# Talking to a Helical Face: A Nanobody Against an SRPBCC Family Protein

The target was an SRPBCC family protein from Proteinivoraceae, and the binder was a nanobody.

Target sequence: MPFVETDIIIKGDINEIYPIVKDMESYPKFMDSVKSIKVIERGENSTLTQWKTELKGKPFNWVEKDVFYDEDYKITYELTSGDLKKFEGQWTLTENPEGVKVHLTVDFEFGVPMIASLLNPIAKLIIKQNLDSMLTGIKGEVEK

Starting binder sequence, with both chains numbered straight along as shown: EVQLVESGGGLVQAGGSLRLSCVASGITLRNHVLAWYRQPPGNERDWVATILNRDTEYADSVKGRFTVSRDNAKNTLYLQMNSLEPEDTATYYCWDVDADIWGQGTLVTVSS

The predicted pose of the binder on its target:
């Protein structure tokens, strides 16, 4: 099962950075690829959101369930997609001497093995680039 | 007409090098996900390398020996193949993933 991970170091206080990471509805303000995020349902420690994004001029839209573990500075998520059997992962924030490390992971799986064997290397690259762009956007928002 | 044309294949001795080119016409490769695949004789098509902008990925069997690159001005994708082994013998295909267009292939034969 393909796995993608990336991280970034953001200078600042973890208690100031974590709320910015959680506030996904604000992402369109500083992430060019994210066009809108709308909360469909809000639970005590979770949200269900509709994401509308544009990747390389093409719309890419999904519904995302996020579960917040605030005492651990952790968010788990999963997406629904017509072409993917699985797309899920987590955000983790940790303090270290250089700042706050924001670590983002994805586990994904195509529902058809032949598609998976041919497309996994391509999908990993696209997904990693998108995750890197999101983390760069958050860093820019925090450090402005 | 939209097409991708590979060239640069041929017969080479083990340890040698080749550079493959894939020239696009009718489409622009810039910002596209591009890939090299290869089909060994009598086998299925296998992934070799992928490039998106400056990010690259390689199959484990070619890491350190092959380098994928692009020249947007020439609308061309390249595969530099060094330290070739007989197991690298295959027809090599380029694929523009965004356009879903394959080239016709270029044969590489590595003799021992």
């Amino acid at each position: 099962m393909p796995f993608v991970e990336t991280d970034i170091i953001i200078k600042g206080d973890i208690n100031e950075i974590y709320p910015i990471v959680k506030d996904m509805e604000s992402y369109p303000k500083f992430m060019d690829s994210v066009k809108s995020i709308k909360v469909i349902e809000r639970g005590e420690n979770s949200t269900l959101t509709q994401w509308k994004t544009e990747l390389k001029g093409k719309p890419f839209n999904w519904v995302e369930k996020d579960v917040f573990y605030d005492e651990d500075y952790k968010i788990t998520y999963e997406l629904t997609s017509g072409d993917l059997k699985k797309f899920e992962g987590q955000w983790t924030l940790t303090e270290n001497p250089e700042g706050v490390k924001v670590h983002l992971t994805v586990d994904f799986e195509f529902g058809v093995p032949m598609i998976a064997s041919l497309l996994n290397p391509i999908a990993k690259l696209i997904i990693k680039q998108n995750l890197d762009s999101m983390l760069t956007g958050i860093k820019g928002e925090v450090e402005k | 007409e939209v097409q991708l044309v590979e060239s640069g294949g041929g017969l080479v001795q083990a340890g040698g090098s080749l550079r493959l080119s894939c020239v696009a016409s009718g489409i622009t490769l810039r910002n596209h996900v591009l890939a090299w695949y290869r089909q060994p004789p009598g086998n299925e098509r296998d992934w070799v390398a992928t490039i998106l902008n400056r990010d690259t990925e390689y199959a484990d069997s070619v890491k350190g020996r092959f380098t994928v690159s692009r020249d947007n001005a020439k609308n061309t994708l390249y595969l530099q193949m060094n330290s070739l082994e007989p197991e690298d013998t295959a027809t090599y295909y380029c694929w523009d993933v965004d356009a879903d267009i394959w080239g016709q292939g270029t044969l590489v034969t590595v003799s021992s």

Every structure and every outcome in this talk was computed; nobody measured binding, so the verdicts are predictions.

## CDR2, positions 55 to 57

The first mutant was E57D. All told, the E57D variant was predicted to bind the target more strongly. Position 57 sits in the binder's CDR2, where E57 had rested against the target's L125. The shorter D57 instead formed a modelled salt bridge with the target's K124. An acid beside a greasy leucine has little to gain, whereas an acid beside a lysine has an opposite charge to meet, and that may be why the change helped. E57D was carried forward into the parent sequence.

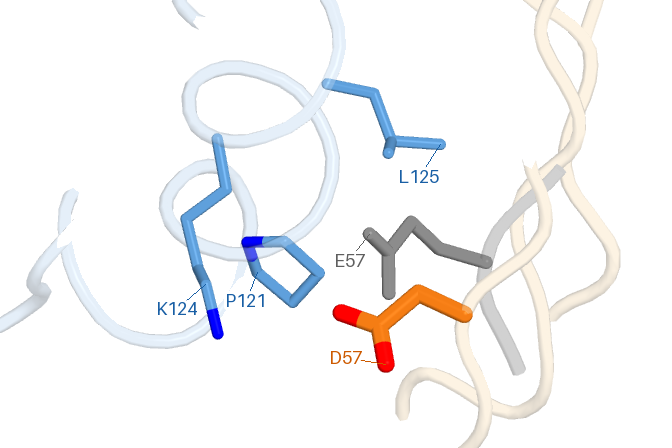
Close-up of E57D, with the old side chain in gray, the new one in orange, and target residues P121, K124 and L125 in blue. Here and below, any dashes link polar atoms that lie close in one sampled model; the text goes by what most predictions agree on, which may be fewer bonds.

Next came D55Y, two residues earlier in the same loop. D55Y in the binder was likely a far better binder than the parent sequence, by prediction. D55 had made a salt bridge with the target's K128, but it also sat close to D132, a like charge. Y55 lay across L125, K128, Q129 and D132, and hydrogen-bonded to D132. Around it, the binder's L52 gained contact with I126 and N53 gained a hydrogen bond to Q129, while D57 lost its salt bridge with K124. A plausible reading is that a broad aromatic side chain covered more of this surface, and without the acid's repulsion from D132. D55Y joined the parent sequence.

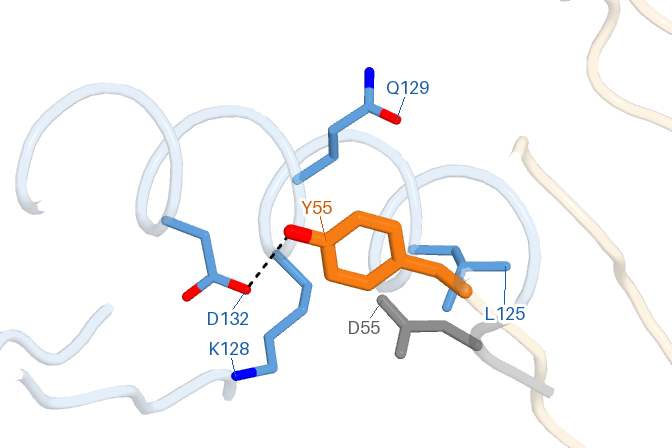
Close-up of D55Y, with target residues L125, K128, Q129 and D132.

The third mutant was T56S, between those two positions. The affinity flag predicted for T56S was flat: about the same as the parent sequence. T56 had only grazed the target's L125, and S56 did the same. Both residues are small and polar, so trading one for the other at the margin of the contact probably changed little. The parent sequence kept T56.

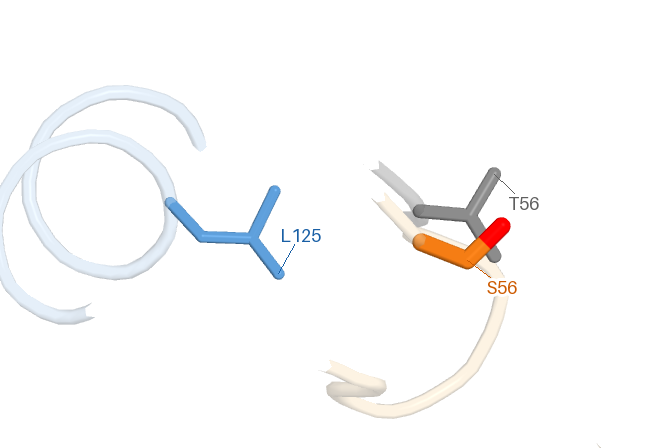
Close-up of T56S, with target residue L125.

Then position 57 was visited again, with D57E, which put back the starting residue, now alongside Y55. If D57E were engineered into this binder, the target was predicted to find it a far looser partner. D57 had been brushing L125, its salt bridge with K124 already gone, and E57 settled more fully against that leucine. So the modelled contact grew while the predicted affinity fell sharply, and the contacts do not explain that. The charge was the same in both, so only the extra length was new. The parent sequence kept D57.

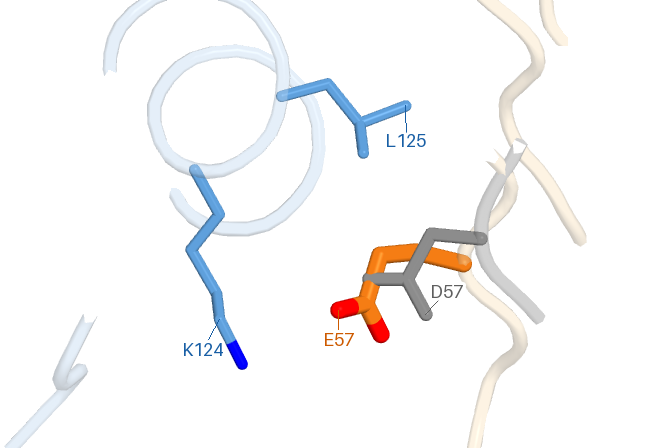
Close-up of D57E, with target residues K124 and L125.

## CDR1, and the start of CDR2

The talk now moves to CDR1, with V33D. V33D appeared to impair binding to the target, according to the prediction. V33 had rested against the target's I126. D33 made only glancing contact with K56, I122 and I126. Elsewhere, the binder's W95 picked up contact with I122, but the hydrogen bond from the backbone of N31 to K56 was lost. The likely reason is polarity: a charged side chain is a poor companion for two isoleucines, and the nearby lysine evidently did not make up for it. V33 stayed in the parent sequence.

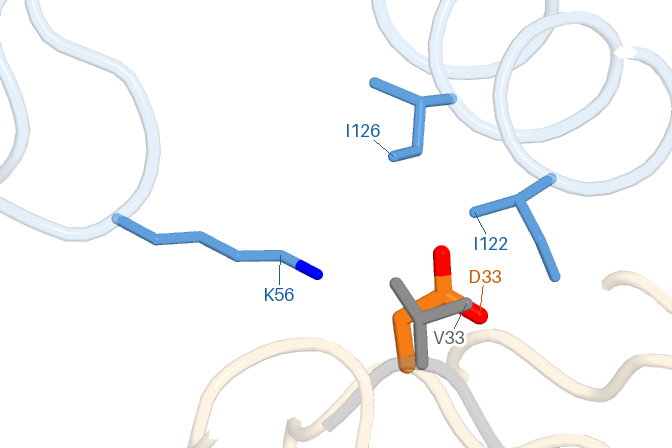
Close-up of V33D, with target residues K56, I122 and I126.

The next mutant was T50G, at the start of CDR2. All told, the T50G variant was predicted to bind the target more strongly. T50 had lain against I122 and L125; G50, with no side chain to offer, merely skimmed L125. The binder's Y55 also lost its contact with L125. On paper this was all loss, so the listed contacts do not account for the gain. One tentative inference is that the space here was tight and suited the smallest residue. T50G was carried forward, and G50 became part of the parent sequence.

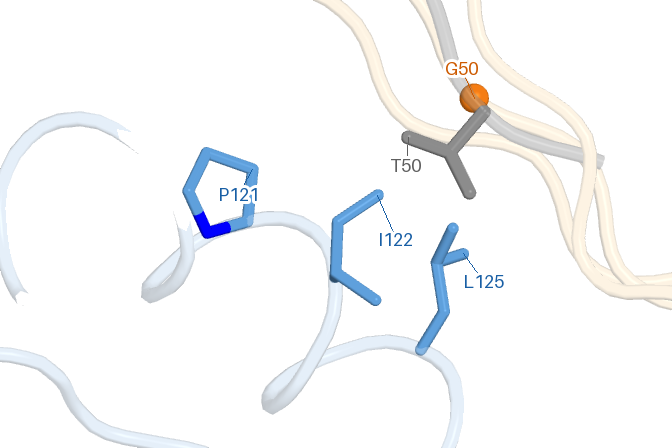
Close-up of T50G, with target residues P121, I122 and L125.

## CDR3 at K56, and CDR2 at position 55

In CDR3, the mutant was D98R. D98R in the binder was likely a far poorer binder than the parent sequence, by prediction. D98 had rested against the target's K56 and formed a salt bridge with it. R98 brought a positive charge up to that same lysine, replacing attraction with repulsion, which is the probable reason for the drop. A second salt bridge, between the binder's R54 and the target's D132, vanished as well. D98 was retained.

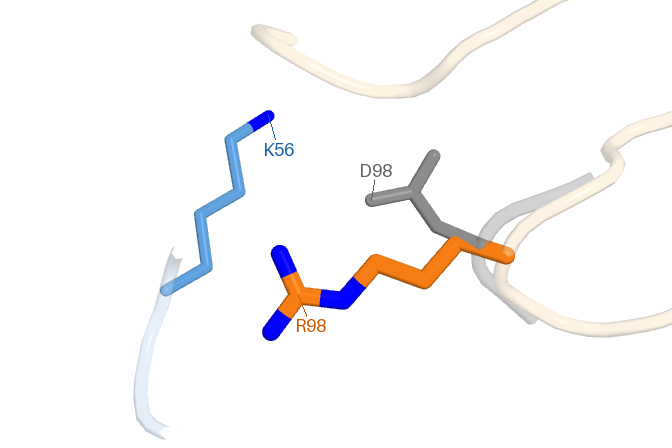
Close-up of D98R, with target residue K56.

Back in CDR2, Y55E replaced the tyrosine with an acid. The affinity flag predicted for Y55E was flat, about level with the parent sequence. Y55 had covered K128, Q129 and D132 and hydrogen-bonded to D132. E55 lay against L125 and K128 instead, and the contacts around it were reshuffled. The N31 backbone hydrogen bond moved from K56 to Q129, V33 exchanged I122 for L125 and Q129, and N53 lost its hydrogen bond to Q129. Glutamate's contact with the oppositely charged K128 may have offset what the tyrosine had supplied. With no predicted gain, Y55 stayed.

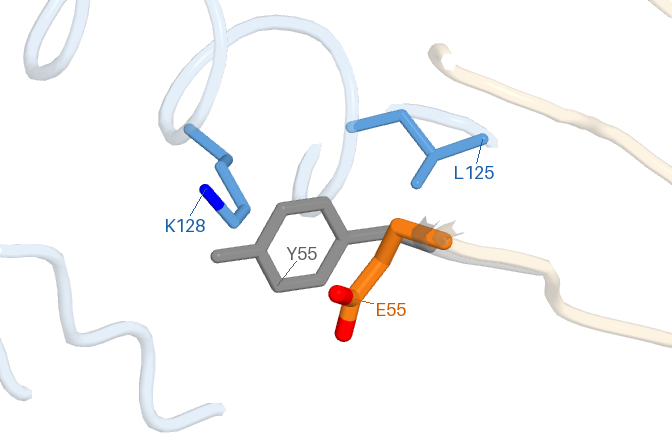
Close-up of Y55E, the old binder laid onto the new pose, with target residues L125 and K128.

At the same position, the next mutant was Y55F. If Y55F were engineered into this binder, the target was predicted to find it much the same partner. F55 kept the contacts with K128, Q129 and D132, but, lacking the hydroxyl, it gave up the hydrogen bond to D132. That suggests the aromatic ring mattered more here than the hydrogen bond did. Y55 remained in the parent sequence.

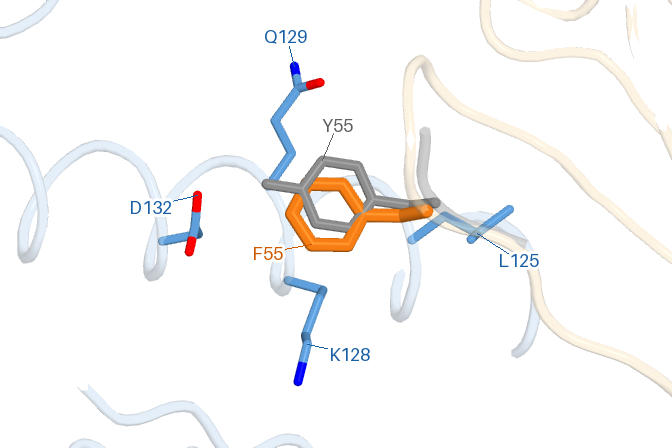
Close-up of Y55F, with target residues L125, K128, Q129 and D132.

## CDR2 from end to end

Position 50 came up again with G50R. G50R appeared to impair binding to the target severely, by prediction. G50 had only skimmed L125. For R50 the model did not settle on a trustworthy placement of the binder, so no new contacts can be read from it. A long, charged side chain next to the leucines and isoleucine of this surface would probably be both too large and too polar. G50 was kept.

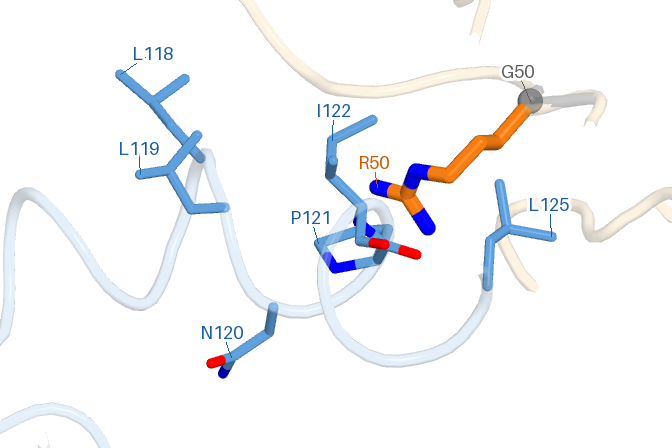
Close-up of G50R, the variant laid onto the earlier design's pose, with target residues L118, L119, N120, P121, I122 and L125.

G50Y put an aromatic side chain at the same spot. All told, the G50Y variant was predicted to bind the target far more weakly. Again the model gave no placement reliable enough to describe, so what Y50 touched is unknown. Tyrosine carries no charge, which makes size the simpler suspect. G50 stayed where it was.

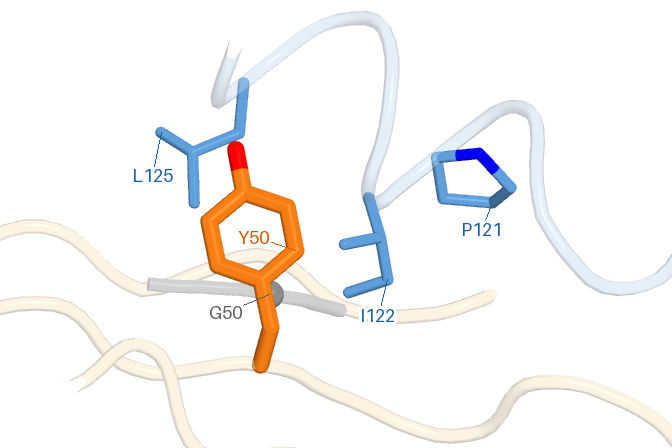
Close-up of G50Y, with target residues P121, I122 and L125.

At position 55, the next mutant was Y55N. Y55N in the binder was likely a poorer binder than the parent sequence, by prediction. N55 kept a hydrogen bond to D132 but lost the tyrosine's broad contact with K128, Q129 and D132. The salt bridge between the binder's R54 and D132 also disappeared. Set beside phenylalanine, which lost the hydrogen bond and kept the contact, this points to surface coverage as the more valuable part of Y55's role. Y55 was retained.

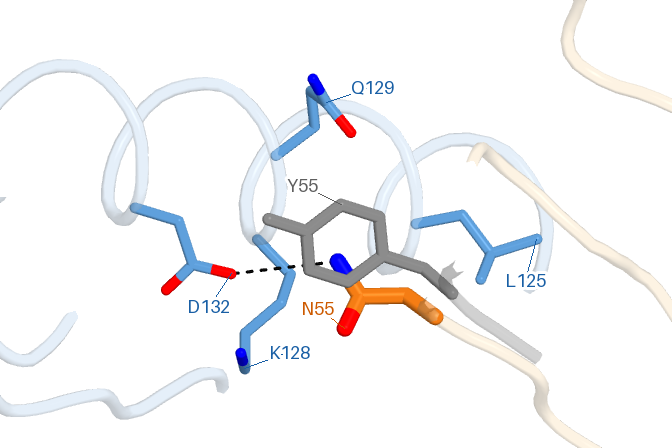
Close-up of Y55N, with target residues L125, K128, Q129 and D132.

Next door, T56E added a negative charge. The affinity flag predicted for T56E was flat, about the same as the parent sequence. E56, like T56 before it, only grazed L125. A residue so marginal to the contact probably has little say, whether its side chain is small or charged. T56 stayed.

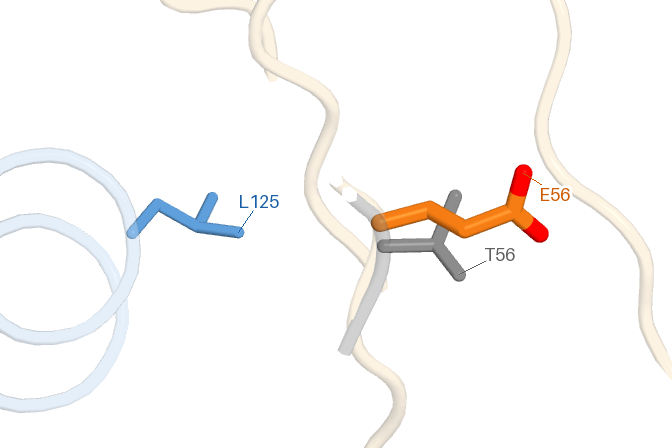
Close-up of T56E, with target residue L125.

## CDR3 and CDR2 once more

In CDR3, D98Y tried an aromatic residue opposite the lysine. If D98Y were engineered into this binder, the target was predicted to find it a far looser partner. Y98 still rested against K56, but the salt bridge was gone, and so was the hydrogen bond from N31's backbone to K56. The likely lesson is that contact alone could not stand in for a negative charge beside this lysine. D98 was kept.

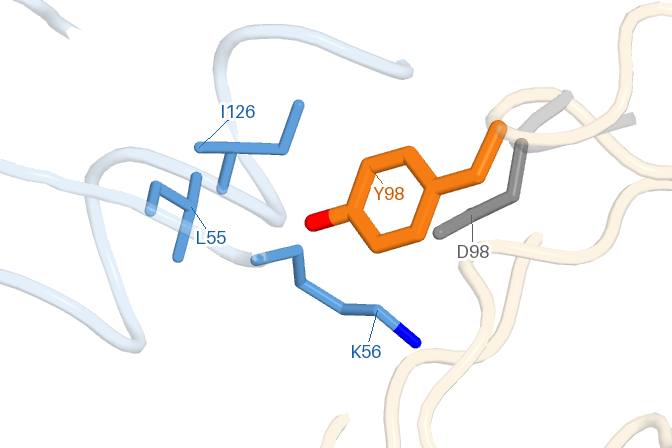
Close-up of D98Y, with target residues L55, K56 and I126.

G50L then placed a greasy side chain at position 50. G50L appeared to impair binding to the target severely, by prediction. Once more the model offered no dependable placement, so the contacts cannot tell us why. Leucine should suit a greasy neighborhood, which again makes bulk the likelier problem than polarity. The parent sequence held on to G50.

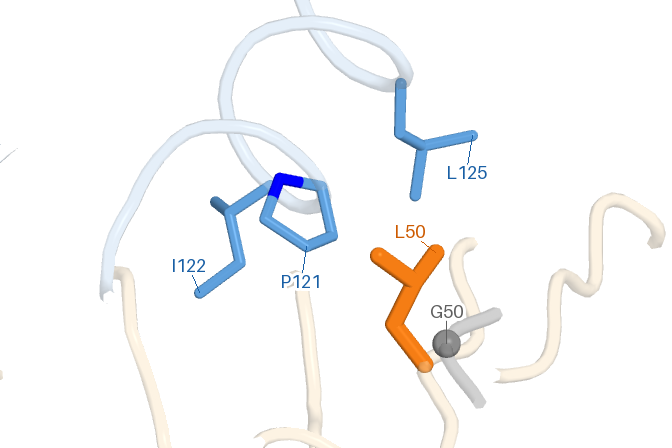
Close-up of G50L, with target residues P121, I122 and L125.

The next mutant was N53T, also in CDR2. All told, the N53T variant was predicted to bind the target more weakly. T53 kept a hydrogen bond to Q129, as N53 had, and the binder's D57 gained contact with L125. What went missing was the salt bridge between R54 and D132, and losing that pairing of opposite charges may explain the decline. N53 stayed.

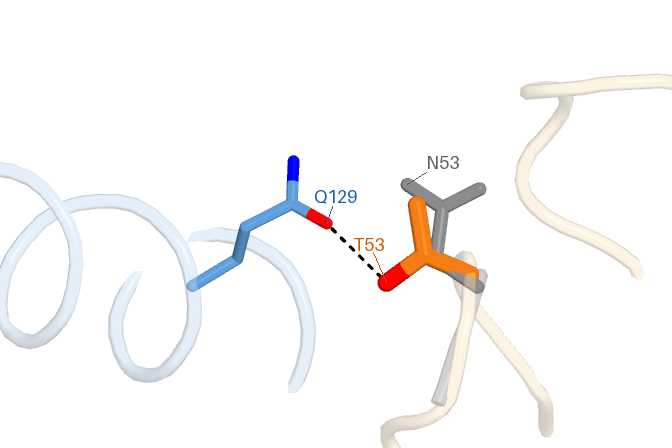
Close-up of N53T, with target residue Q129.

## What this target wants from a binder

The best design overall carried three substitutions relative to the start: E57D, D55Y and T50G. It was predicted to bind far better than the starting binder, with moderate confidence in the modelled interface.

Final binder sequence: EVQLVESGGGLVQAGGSLRLSCVASGITLRNHVLAWYRQPPGNERDWVAGILNRYTDYADSVKGRFTVSRDNAKNTLYLQMNSLEPEDTATYYCWDVDADIWGQGTLVTVSS

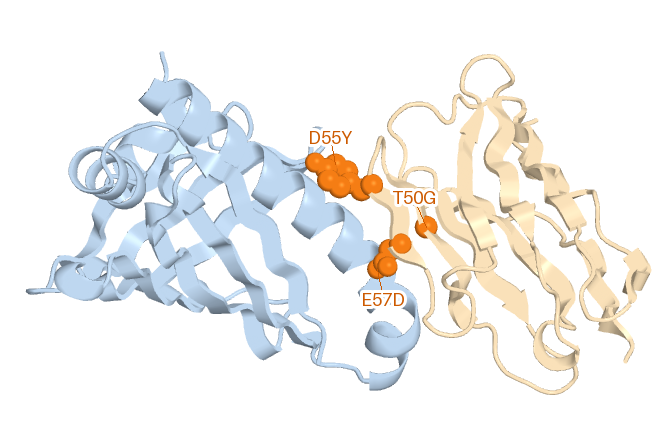
The whole final complex, target in pale blue and binder in pale orange, with the side chains that differ from the start shown as orange spheres.

The predictions favor a negative charge at position 98, facing K56; both arginine and tyrosine there were costly. They favor glycine at position 50, where threonine was weaker and arginine, tyrosine and leucine were far worse. Avoiding side chains there is the safest reading, though no contact proves the cause.

At position 55 they favor a side chain with reach. Tyrosine, phenylalanine and glutamate came out about level, while aspartate and asparagine trailed. Aspartate beat glutamate at 57 in both tests, for reasons the contacts leave unclear. Position 33 seems to want a greasy residue against I122 and I126, and 53 prefers asparagine to threonine, each on the strength of one test. Position 56 tolerated everything tried.

Y37, W47, L52, R54, W95 and V97 also make modelled contacts, but none was varied, so their importance remains an open question.